# Shaping a nanobody for an SMI1/KNR4 family protein

This site mixes acidic side chains with exposed aromatic and aliphatic ones. A binder must cover the greasy patches without stranding the charges beside them, which give up water reluctantly. The target is an SMI1/KNR4 family protein from Sandarakinorhabdus limnophila, possibly a single domain of it, and the binder is a nanobody. All structures and binding effects here are computed, not measured.

Target: MAESELESTEGRLETRLPAEYREAVLQFGLPRPTSALLEAIVDQELRLRDVSDFLSPSEIVSVTEDWRELVLPEQFVAFATDCMGNLFCFPKNSEASDELPVYYFNHDSGAVDKIASTSSQWIDEFCSVTPN

Starting nanobody: EVQLVESGGGLVQPGGSLRLSCAASGRTGLILKIGWFRQAPGQEREFVALIQWYGGGTDYSDSAKGRFTISRDNAKNTVYLQMNSLKPEDTGVYFCAAKLALRDEFDYWGQGTQVTVSS

Residues are numbered sequentially along each chain, without an antibody scheme. Every mutation is in the nanobody, whose binding loops are CDR1, CDR2 and CDR3. Each variant is built on and compared with the current lead, initially the starting design.

## Variant 1

Q: What happens with Leu30 to Ala in CDR1 and Leu102 to Gly in CDR3?

A: The result is a large predicted loss. Both leucines lie against target Trp67, with Leu30 also reaching target Asp66 and Leu70, and Leu102 target His107. The variant has no reliable placement. Trimming both may uncover too much of the tryptophan, since nothing replaces them.

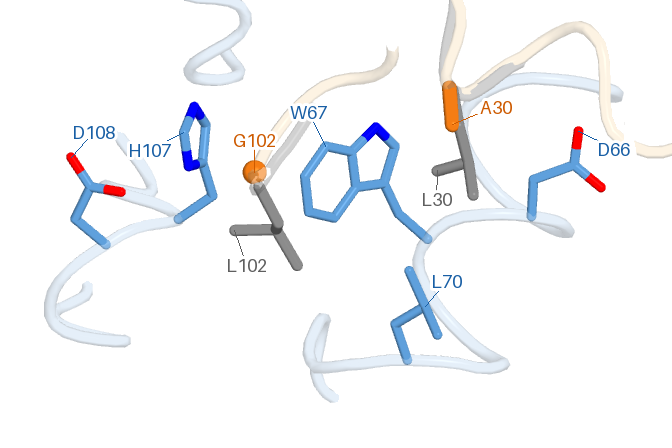
Leu30 to Ala and Leu102 to Gly near target Asp66, Trp67, Leu70 and His107, with old side chains gray, new ones orange and target residues blue. Each close-up shows one of several predicted models, with close polar atoms joined by dashes; a bond that most other predictions lack is treated as absent in the text.

## Variant 2

Q: How do Tyr54 to Met and Gly55 to Arg, both in CDR2, fare?

A: The modelled interface deteriorates sharply. Tyr54 covers target Leu55, Glu59 and Val63, while the Gly55 backbone hydrogen-bonds to target Asp53. No dependable pose remains. Arginine might seem suited to an acidic surface, but it may not fit where the backbone approaches so closely.

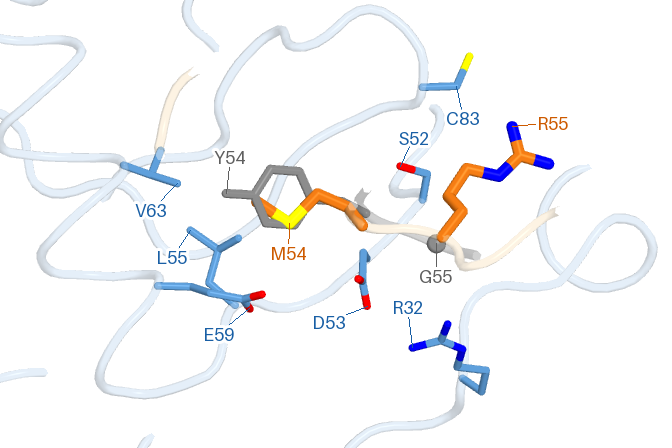
Tyr54 to Met and Gly55 to Arg near target Asp53, Leu55, Glu59 and Val63.

## Variant 3

Q: What follows from Arg27 to Ser and Leu32 to Ser in CDR1, with Tyr54 to Arg?

A: This variant is far less likely to bind, by the model. Arg27 hydrogen-bonds to the backbone of target Asp66, Leu32 touches target Met84, and Tyr54 rests on target Leu55 and Val63. The mutations disturb widely separated contacts, and the complex becomes too uncertain to single out a cause.

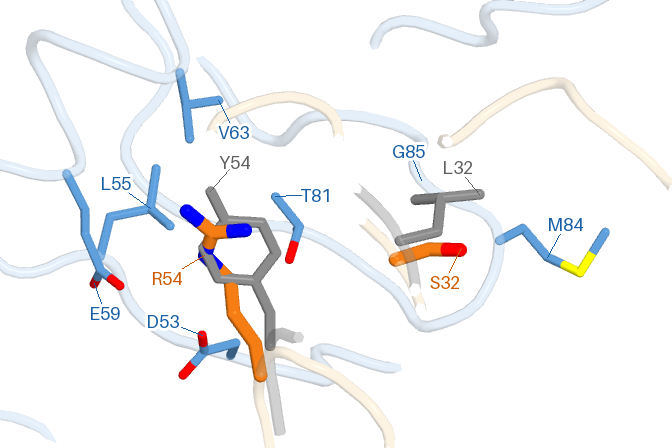
Tyr54 to Arg and Leu32 to Ser near target Leu55, Glu59, Val63 and Met84.

## Variant 4

Q: What is the effect of Gly29 to Arg and Leu30 to Met in CDR1?

A: It is a much poorer predicted binder, with no settled position. In the current lead, the Gly29 backbone hydrogen-bonds to target Asp66. Methionine keeps the greasy character of Leu30, so crowding by arginine is the more natural suspect, though neither mutation is tested alone.

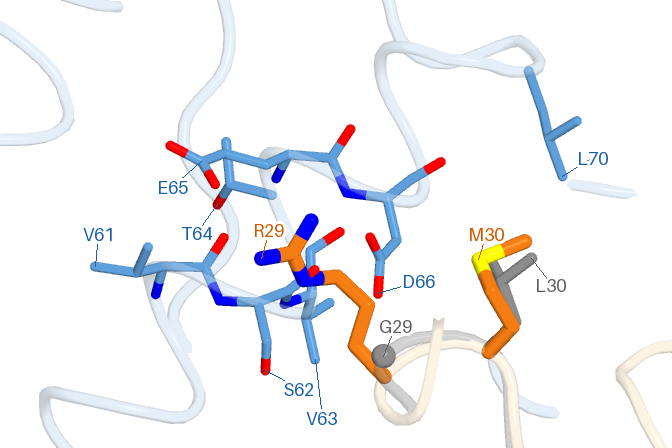
Gly29 to Arg and Leu30 to Met near target Ser62, Val63, Asp66 and Leu70.

## Variant 5

Q: How do Gln52 to Tyr and Tyr54 to His, both in CDR2, fare?

A: The modelled interface improves, and this becomes the current lead. His54 keeps tyrosine's contact with target Leu55 and Glu59, but leaves target Val63. It now lies against and hydrogen-bonds to target Asp53, and its backbone bonds to target Ser52. A compact, polar ring plausibly suits this acidic edge. Tyr52, like the glutamine before it, only grazes target Cys83, but may share the credit.

Elsewhere, framework Asn74 gains a hydrogen bond to target Glu59 as framework Arg72 loses its salt bridge there. Nanobody Gly55 loses its bond to target Asp53.

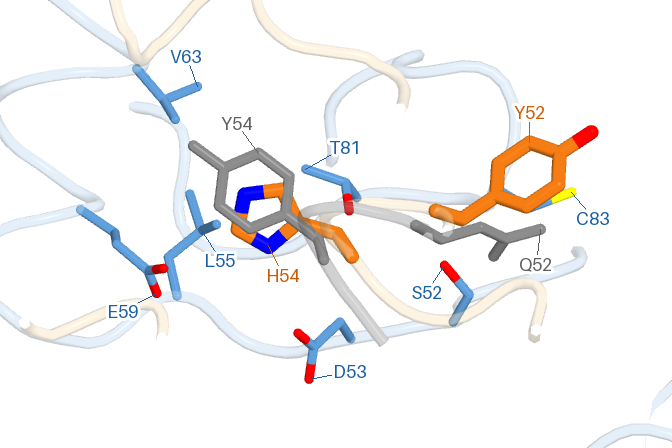
Tyr54 to His and Gln52 to Tyr near target Ser52, Asp53, Leu55, Glu59 and Cys83.

## Variant 6

Q: What happens with Leu30 to Ser, Gly57 to Gln in CDR2, and Leu102 to Gly?

A: A steep predicted loss follows, and the model cannot place the nanobody with confidence. As in variant 1, both leucines covering target Trp67 disappear together. Gly57 has no consistent target contact here, although replacing it could restrict the shape of its loop.

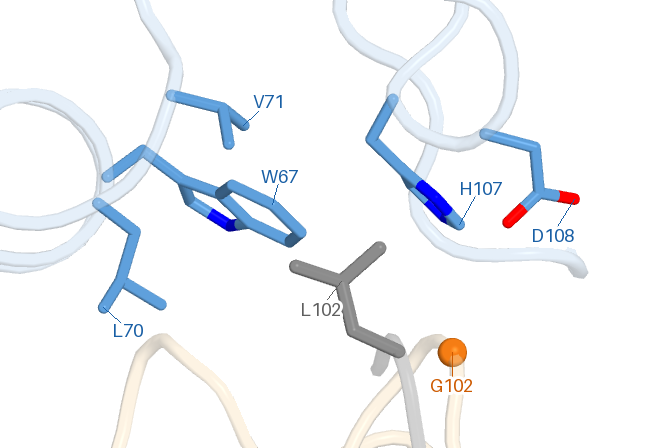
Leu102 to Gly near target Trp67, Leu70, Val71 and His107.

## Variant 7

Q: What comes of Thr28 to Lys and Gly29 to Ser in CDR1, with Leu102 to Lys?

A: By the model, the variant is much less likely to bind. Thr28 only brushes target Asp66, Gly29 bonds to it through the backbone, and Leu102 meets target Trp67 and His107. No clear pose emerges. Added positive charge is evidently not enough, perhaps because serine crowds the backbone contact or lysine suits the aromatic patch poorly.

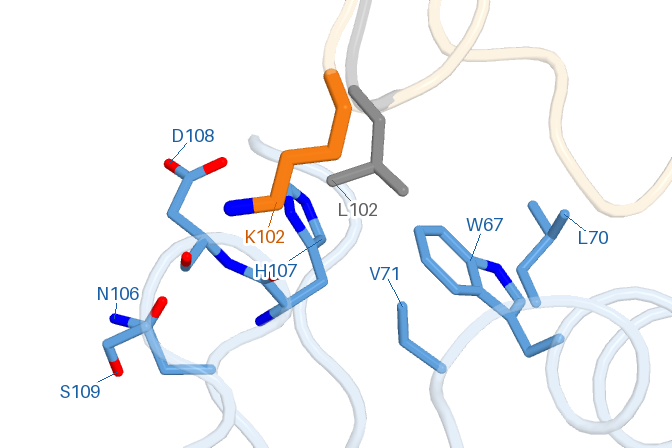
Leu102 to Lys near target Trp67, His107 and Asp108.

## Variant 8

Q: What do Leu30 to Phe, Leu32 to Glu and Leu102 to Phe do together?

A: The modelled interface deteriorates severely, leaving no trustworthy arrangement. Rigid rings replace the leucines around target Trp67 and may be too bulky. Glutamate also puts a charge where Leu32 meets the nonpolar target Met84.

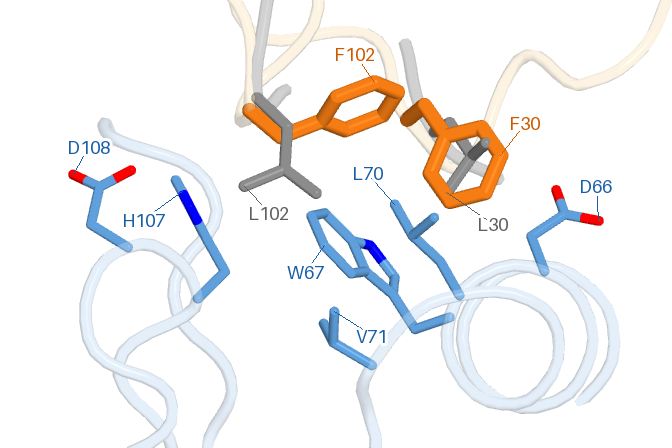
Leu30 to Phe and Leu102 to Phe near target Trp67, Leu70 and His107.

## Variant 9

Q: How does the design respond to Arg27 to Asn and His54 to Asn?

A: It becomes a far poorer predicted binder. In the current lead, Arg27 bonds to the backbone of target Asp66 and forms a salt bridge with target Glu69, while His54 hydrogen-bonds to target Asp53. Asparagine can hydrogen-bond too, but lacks arginine's charge and reach and histidine's ring, which may explain why no firm pose survives.

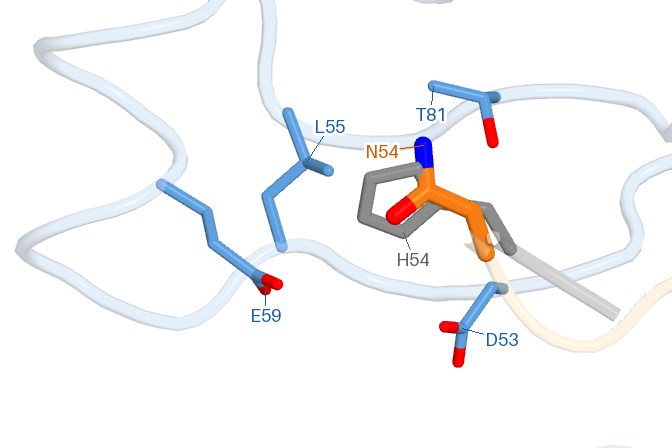
His54 to Asn near target Asp53, Leu55, Glu59 and Thr81.

## Variant 10

Q: What happens with Leu30 to Ser in CDR1 and Ala101 to Pro in CDR3?

A: The result is a predicted gain, and both mutations join the current lead. Ser30 gives up leucine's contacts with target Trp67 and Leu70, but stays against target Asp66 and adds a backbone hydrogen bond to it. Where Ala101 touches only target Trp67, Pro101 also reaches target Leu70 and Val71.

Nanobody Leu32 shifts from target Met84 to Trp67 and His107. Arg27 trades its backbone bond with target Asp66 for a salt bridge, and His54 loses its bond to target Ser52. Since Leu30 to Ser also appears in variant 6, context seems to matter: here proline may take over the nonpolar cover and stiffen CDR3.

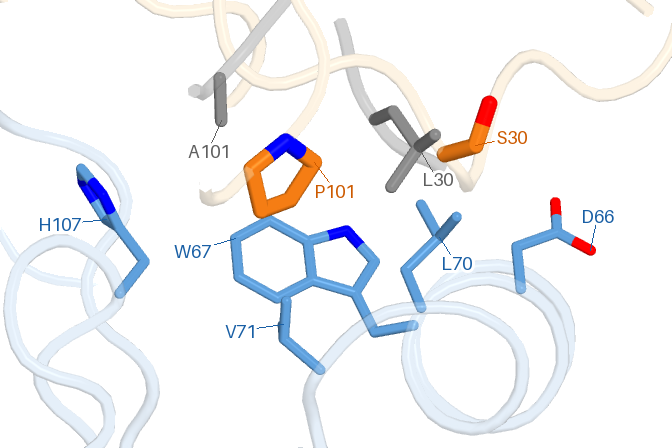
Leu30 to Ser and Ala101 to Pro near target Asp66, Trp67, Leu70 and Val71.

## Variant 11

Q: What is the effect of Leu32 to Phe and Gly57 to Gln?

A: The predicted loss is large, and the placement becomes unreliable. Leu32 now sits against target Trp67 and His107, where phenylalanine may not fit. Gly57 now forms a backbone-to-backbone hydrogen bond with target Cys83, possibly in a conformation that glutamine adopts less easily.

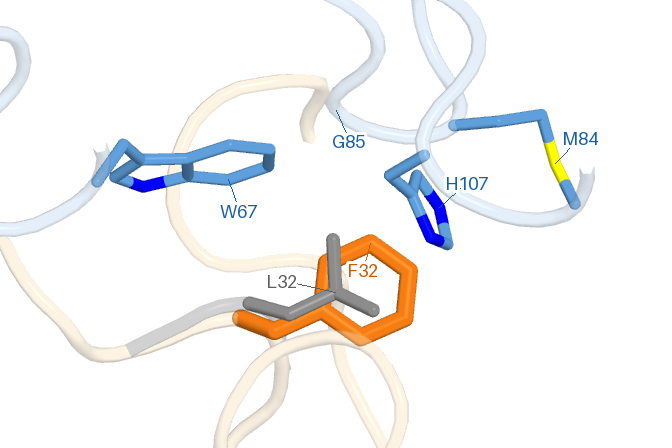
Leu32 to Phe near target Trp67, Met84, Gly85 and His107.

## Variant 12

Q: How do Gly55 to Lys and Leu102 to Ile fare?

A: The model makes this variant far less likely to bind and finds no convincing pose. The Gly55 backbone in the current lead bonds to target Ser52, Asp53 and Thr81, probably leaving little room for lysine. Isoleucine looks milder, though its branching could alter how position 102 meets target Val71, His107 and Asp108.

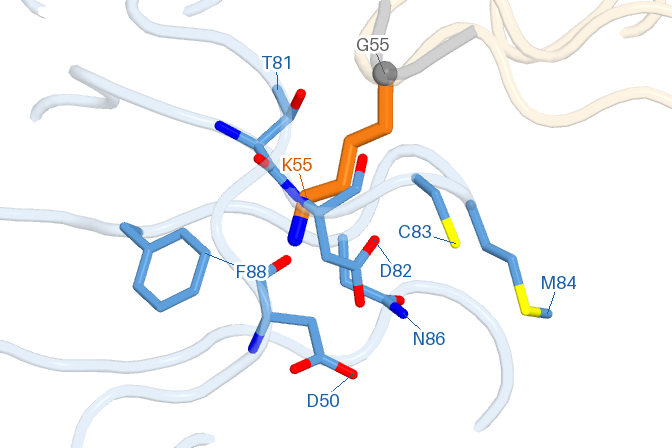
Gly55 to Lys near target Thr81, Asp82 and Cys83.

## Variant 13

Q: What follows from Arg27 to Ile, with Gly55 to Phe and Gly56 to Met in CDR2?

A: The modelled interface deteriorates greatly, and its geometry is left uncertain. Isoleucine cannot keep the salt bridges from Arg27 to target Asp66 and Glu69. Gly56 has only a glancing contact with target Cys83, but enlarging it and Gly55 together may push the loop's bonding backbone away.

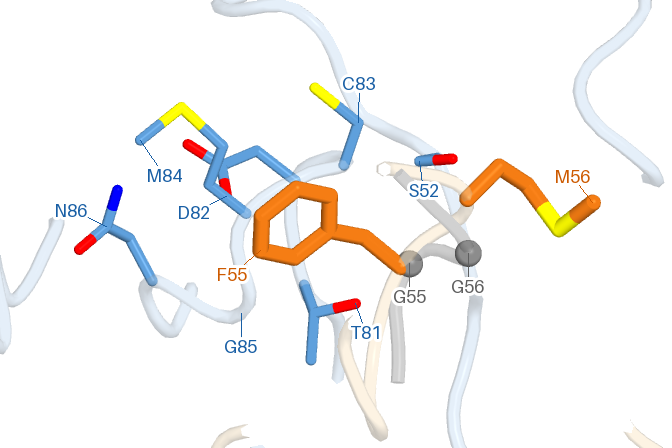
Gly55 to Phe and Gly56 to Met near target Ser52, Thr81 and Cys83.

## Variant 14

Q: What comes of Leu32 to Ile, Tyr52 to His and Leu102 to Gly?

A: This is a much poorer predicted binder, without a credible pose. In the current lead, Tyr52 rests on target Met84, which histidine may cover less well. Leu32 and Leu102 both touch target His107, so reshaping one while removing the other could loosen that patch. The contacts cannot separate these possibilities.

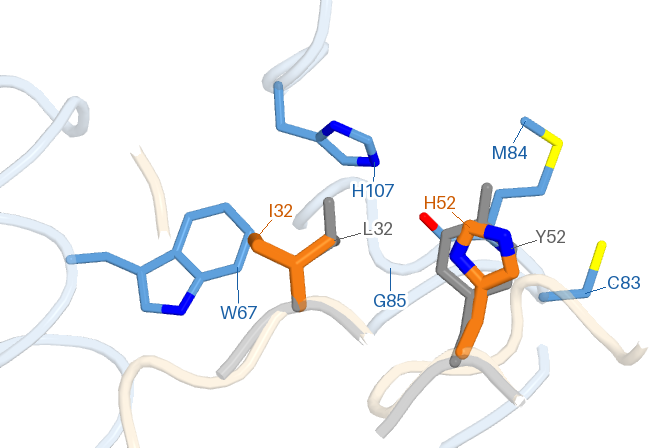
Leu32 to Ile and Tyr52 to His near target Trp67, Met84 and His107.

## Variant 15

Q: What happens with Ser30 to Tyr and Tyr52 to Val?

A: A heavy predicted loss results, with no well-defined complex. Ser30 tucks against target Asp66, where a large ring could disrupt its backbone hydrogen bond. Valine is nonpolar but may be too short to replace Tyr52 against target Met84.

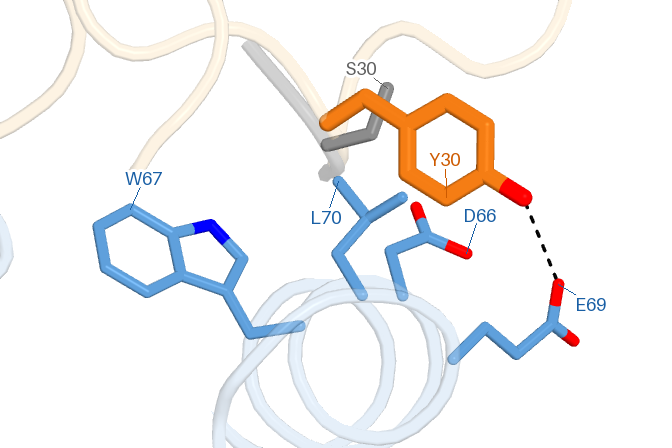
Ser30 to Tyr near target Asp66, Trp67, Glu69 and Leu70.

## Variant 16

Q: What do Tyr52 to Arg and Gly55 to Leu do together?

A: They leave the nanobody much less likely to bind, by the model, and its position unresolved. Arginine brings charge to the contact with target Met84, and leucine adds bulk where the backbone meets target Ser52, Asp53 and Thr81. Charged and nonpolar replacements for Gly55 fare alike, suggesting a lack of space, although each comes with other mutations.

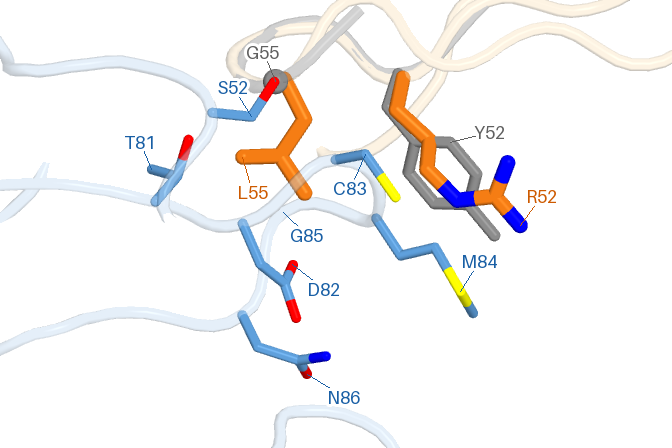
Gly55 to Leu and Tyr52 to Arg near target Ser52, Thr81 and Met84.

## Variant 17

Q: How does Leu32 to Glu fare with Leu100 to Val and Pro101 to Leu in CDR3?

A: The modelled interface deteriorates drastically, and no pose can be trusted. Leu32 contacts target Trp67 and His107, Leu100 meets target Leu70, and Pro101 spans target Trp67, Leu70 and Val71. Adding charge, shortening a side chain and removing proline's rigidity could each unsettle this largely nonpolar cluster.

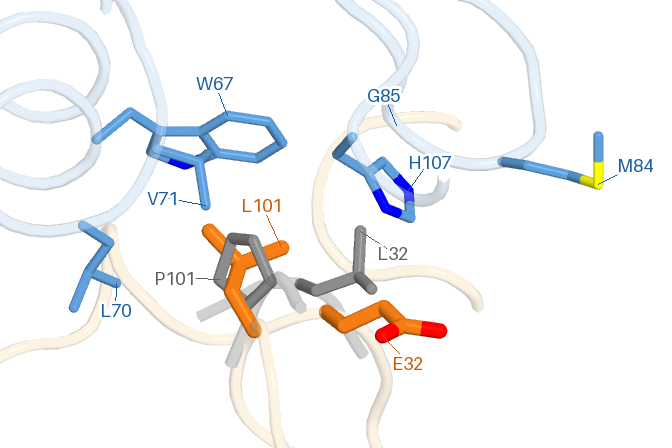
Pro101 to Leu and Leu32 to Glu near target Trp67, Leu70, Val71 and His107.

## Variant 18

Q: What is the effect of Arg27 to Lys and Lys33 to Tyr in CDR1, with Leu102 to Gly?

A: The variant is a better predicted binder and becomes the current lead. Lys27 keeps the salt bridge to target Glu69 but not the one to Asp66. Position 33 has no lasting target contact before or after. Gly102 drops leucine's contacts with target His107 and Asp108 and only skims Val71.

These contacts do not explain the gain, and no mutation is isolated. Leu102 may be dispensable here because Pro101 and an intact Leu32 cover target Trp67, a combination absent from variants 1, 6 and 14.

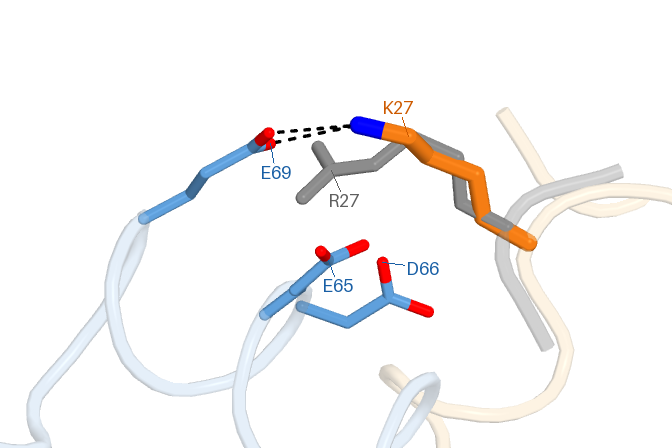
Arg27 to Lys near target Glu65, Asp66 and Glu69.

## The resulting design

Variant 18 is the best overall and carries forward the mutations of variants 5 and 10. It is a far better predicted binder than the start, though confidence in its modelled interface is only moderate.

Final nanobody: EVQLVESGGGLVQPGGSLRLSCAASGKTGSILYIGWFRQAPGQEREFVALIYWHGGGTDYSDSAKGRFTISRDNAKNTVYLQMNSLKPEDTGVYFCAAKLPGRDEFDYWGQGTQVTVSS

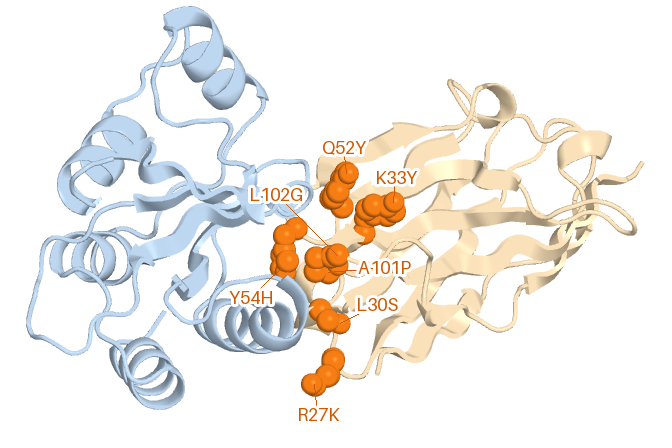
The whole final complex, with the target pale blue, the nanobody pale orange and side chains that differ from the start as orange spheres.

## What this target wants from a binder

The predictions favor nonpolar cover over target Trp67, Leu70 and Val71. Nanobody Pro101 spans this helical patch, Leu100 adds contact with Leu70, and Leu32 joins Trp67 to target Gly85 and His107. With these in place, position 102 can be glycine.

Along the neighboring acidic edge, they favor a long, positive side chain at nanobody position 27 to pair with target Glu69. Small residues follow: the Gly29 backbone bonds to target Asp66 and Trp67, and the Ser30 backbone to Asp66.

In CDR2, they favor Tyr52 against target Met84, and the polar ring of His54 bonding to target Asp53 while touching Leu55, Glu59 and Thr81. Gly55 and Gly57 bring their backbones close enough to bond to target Thr81 and Cys83, respectively.

The predictions disfavor side chains at nanobody positions 29, 55 and 57, large rings at 30, polar or differently shaped replacements for Leu32, and loss of charge at 27. Positive charge added simply because the surface is acidic brings no predicted gain. Every variant combines mutations, so these preferences remain inferences, and a mutation's value can depend on its companions.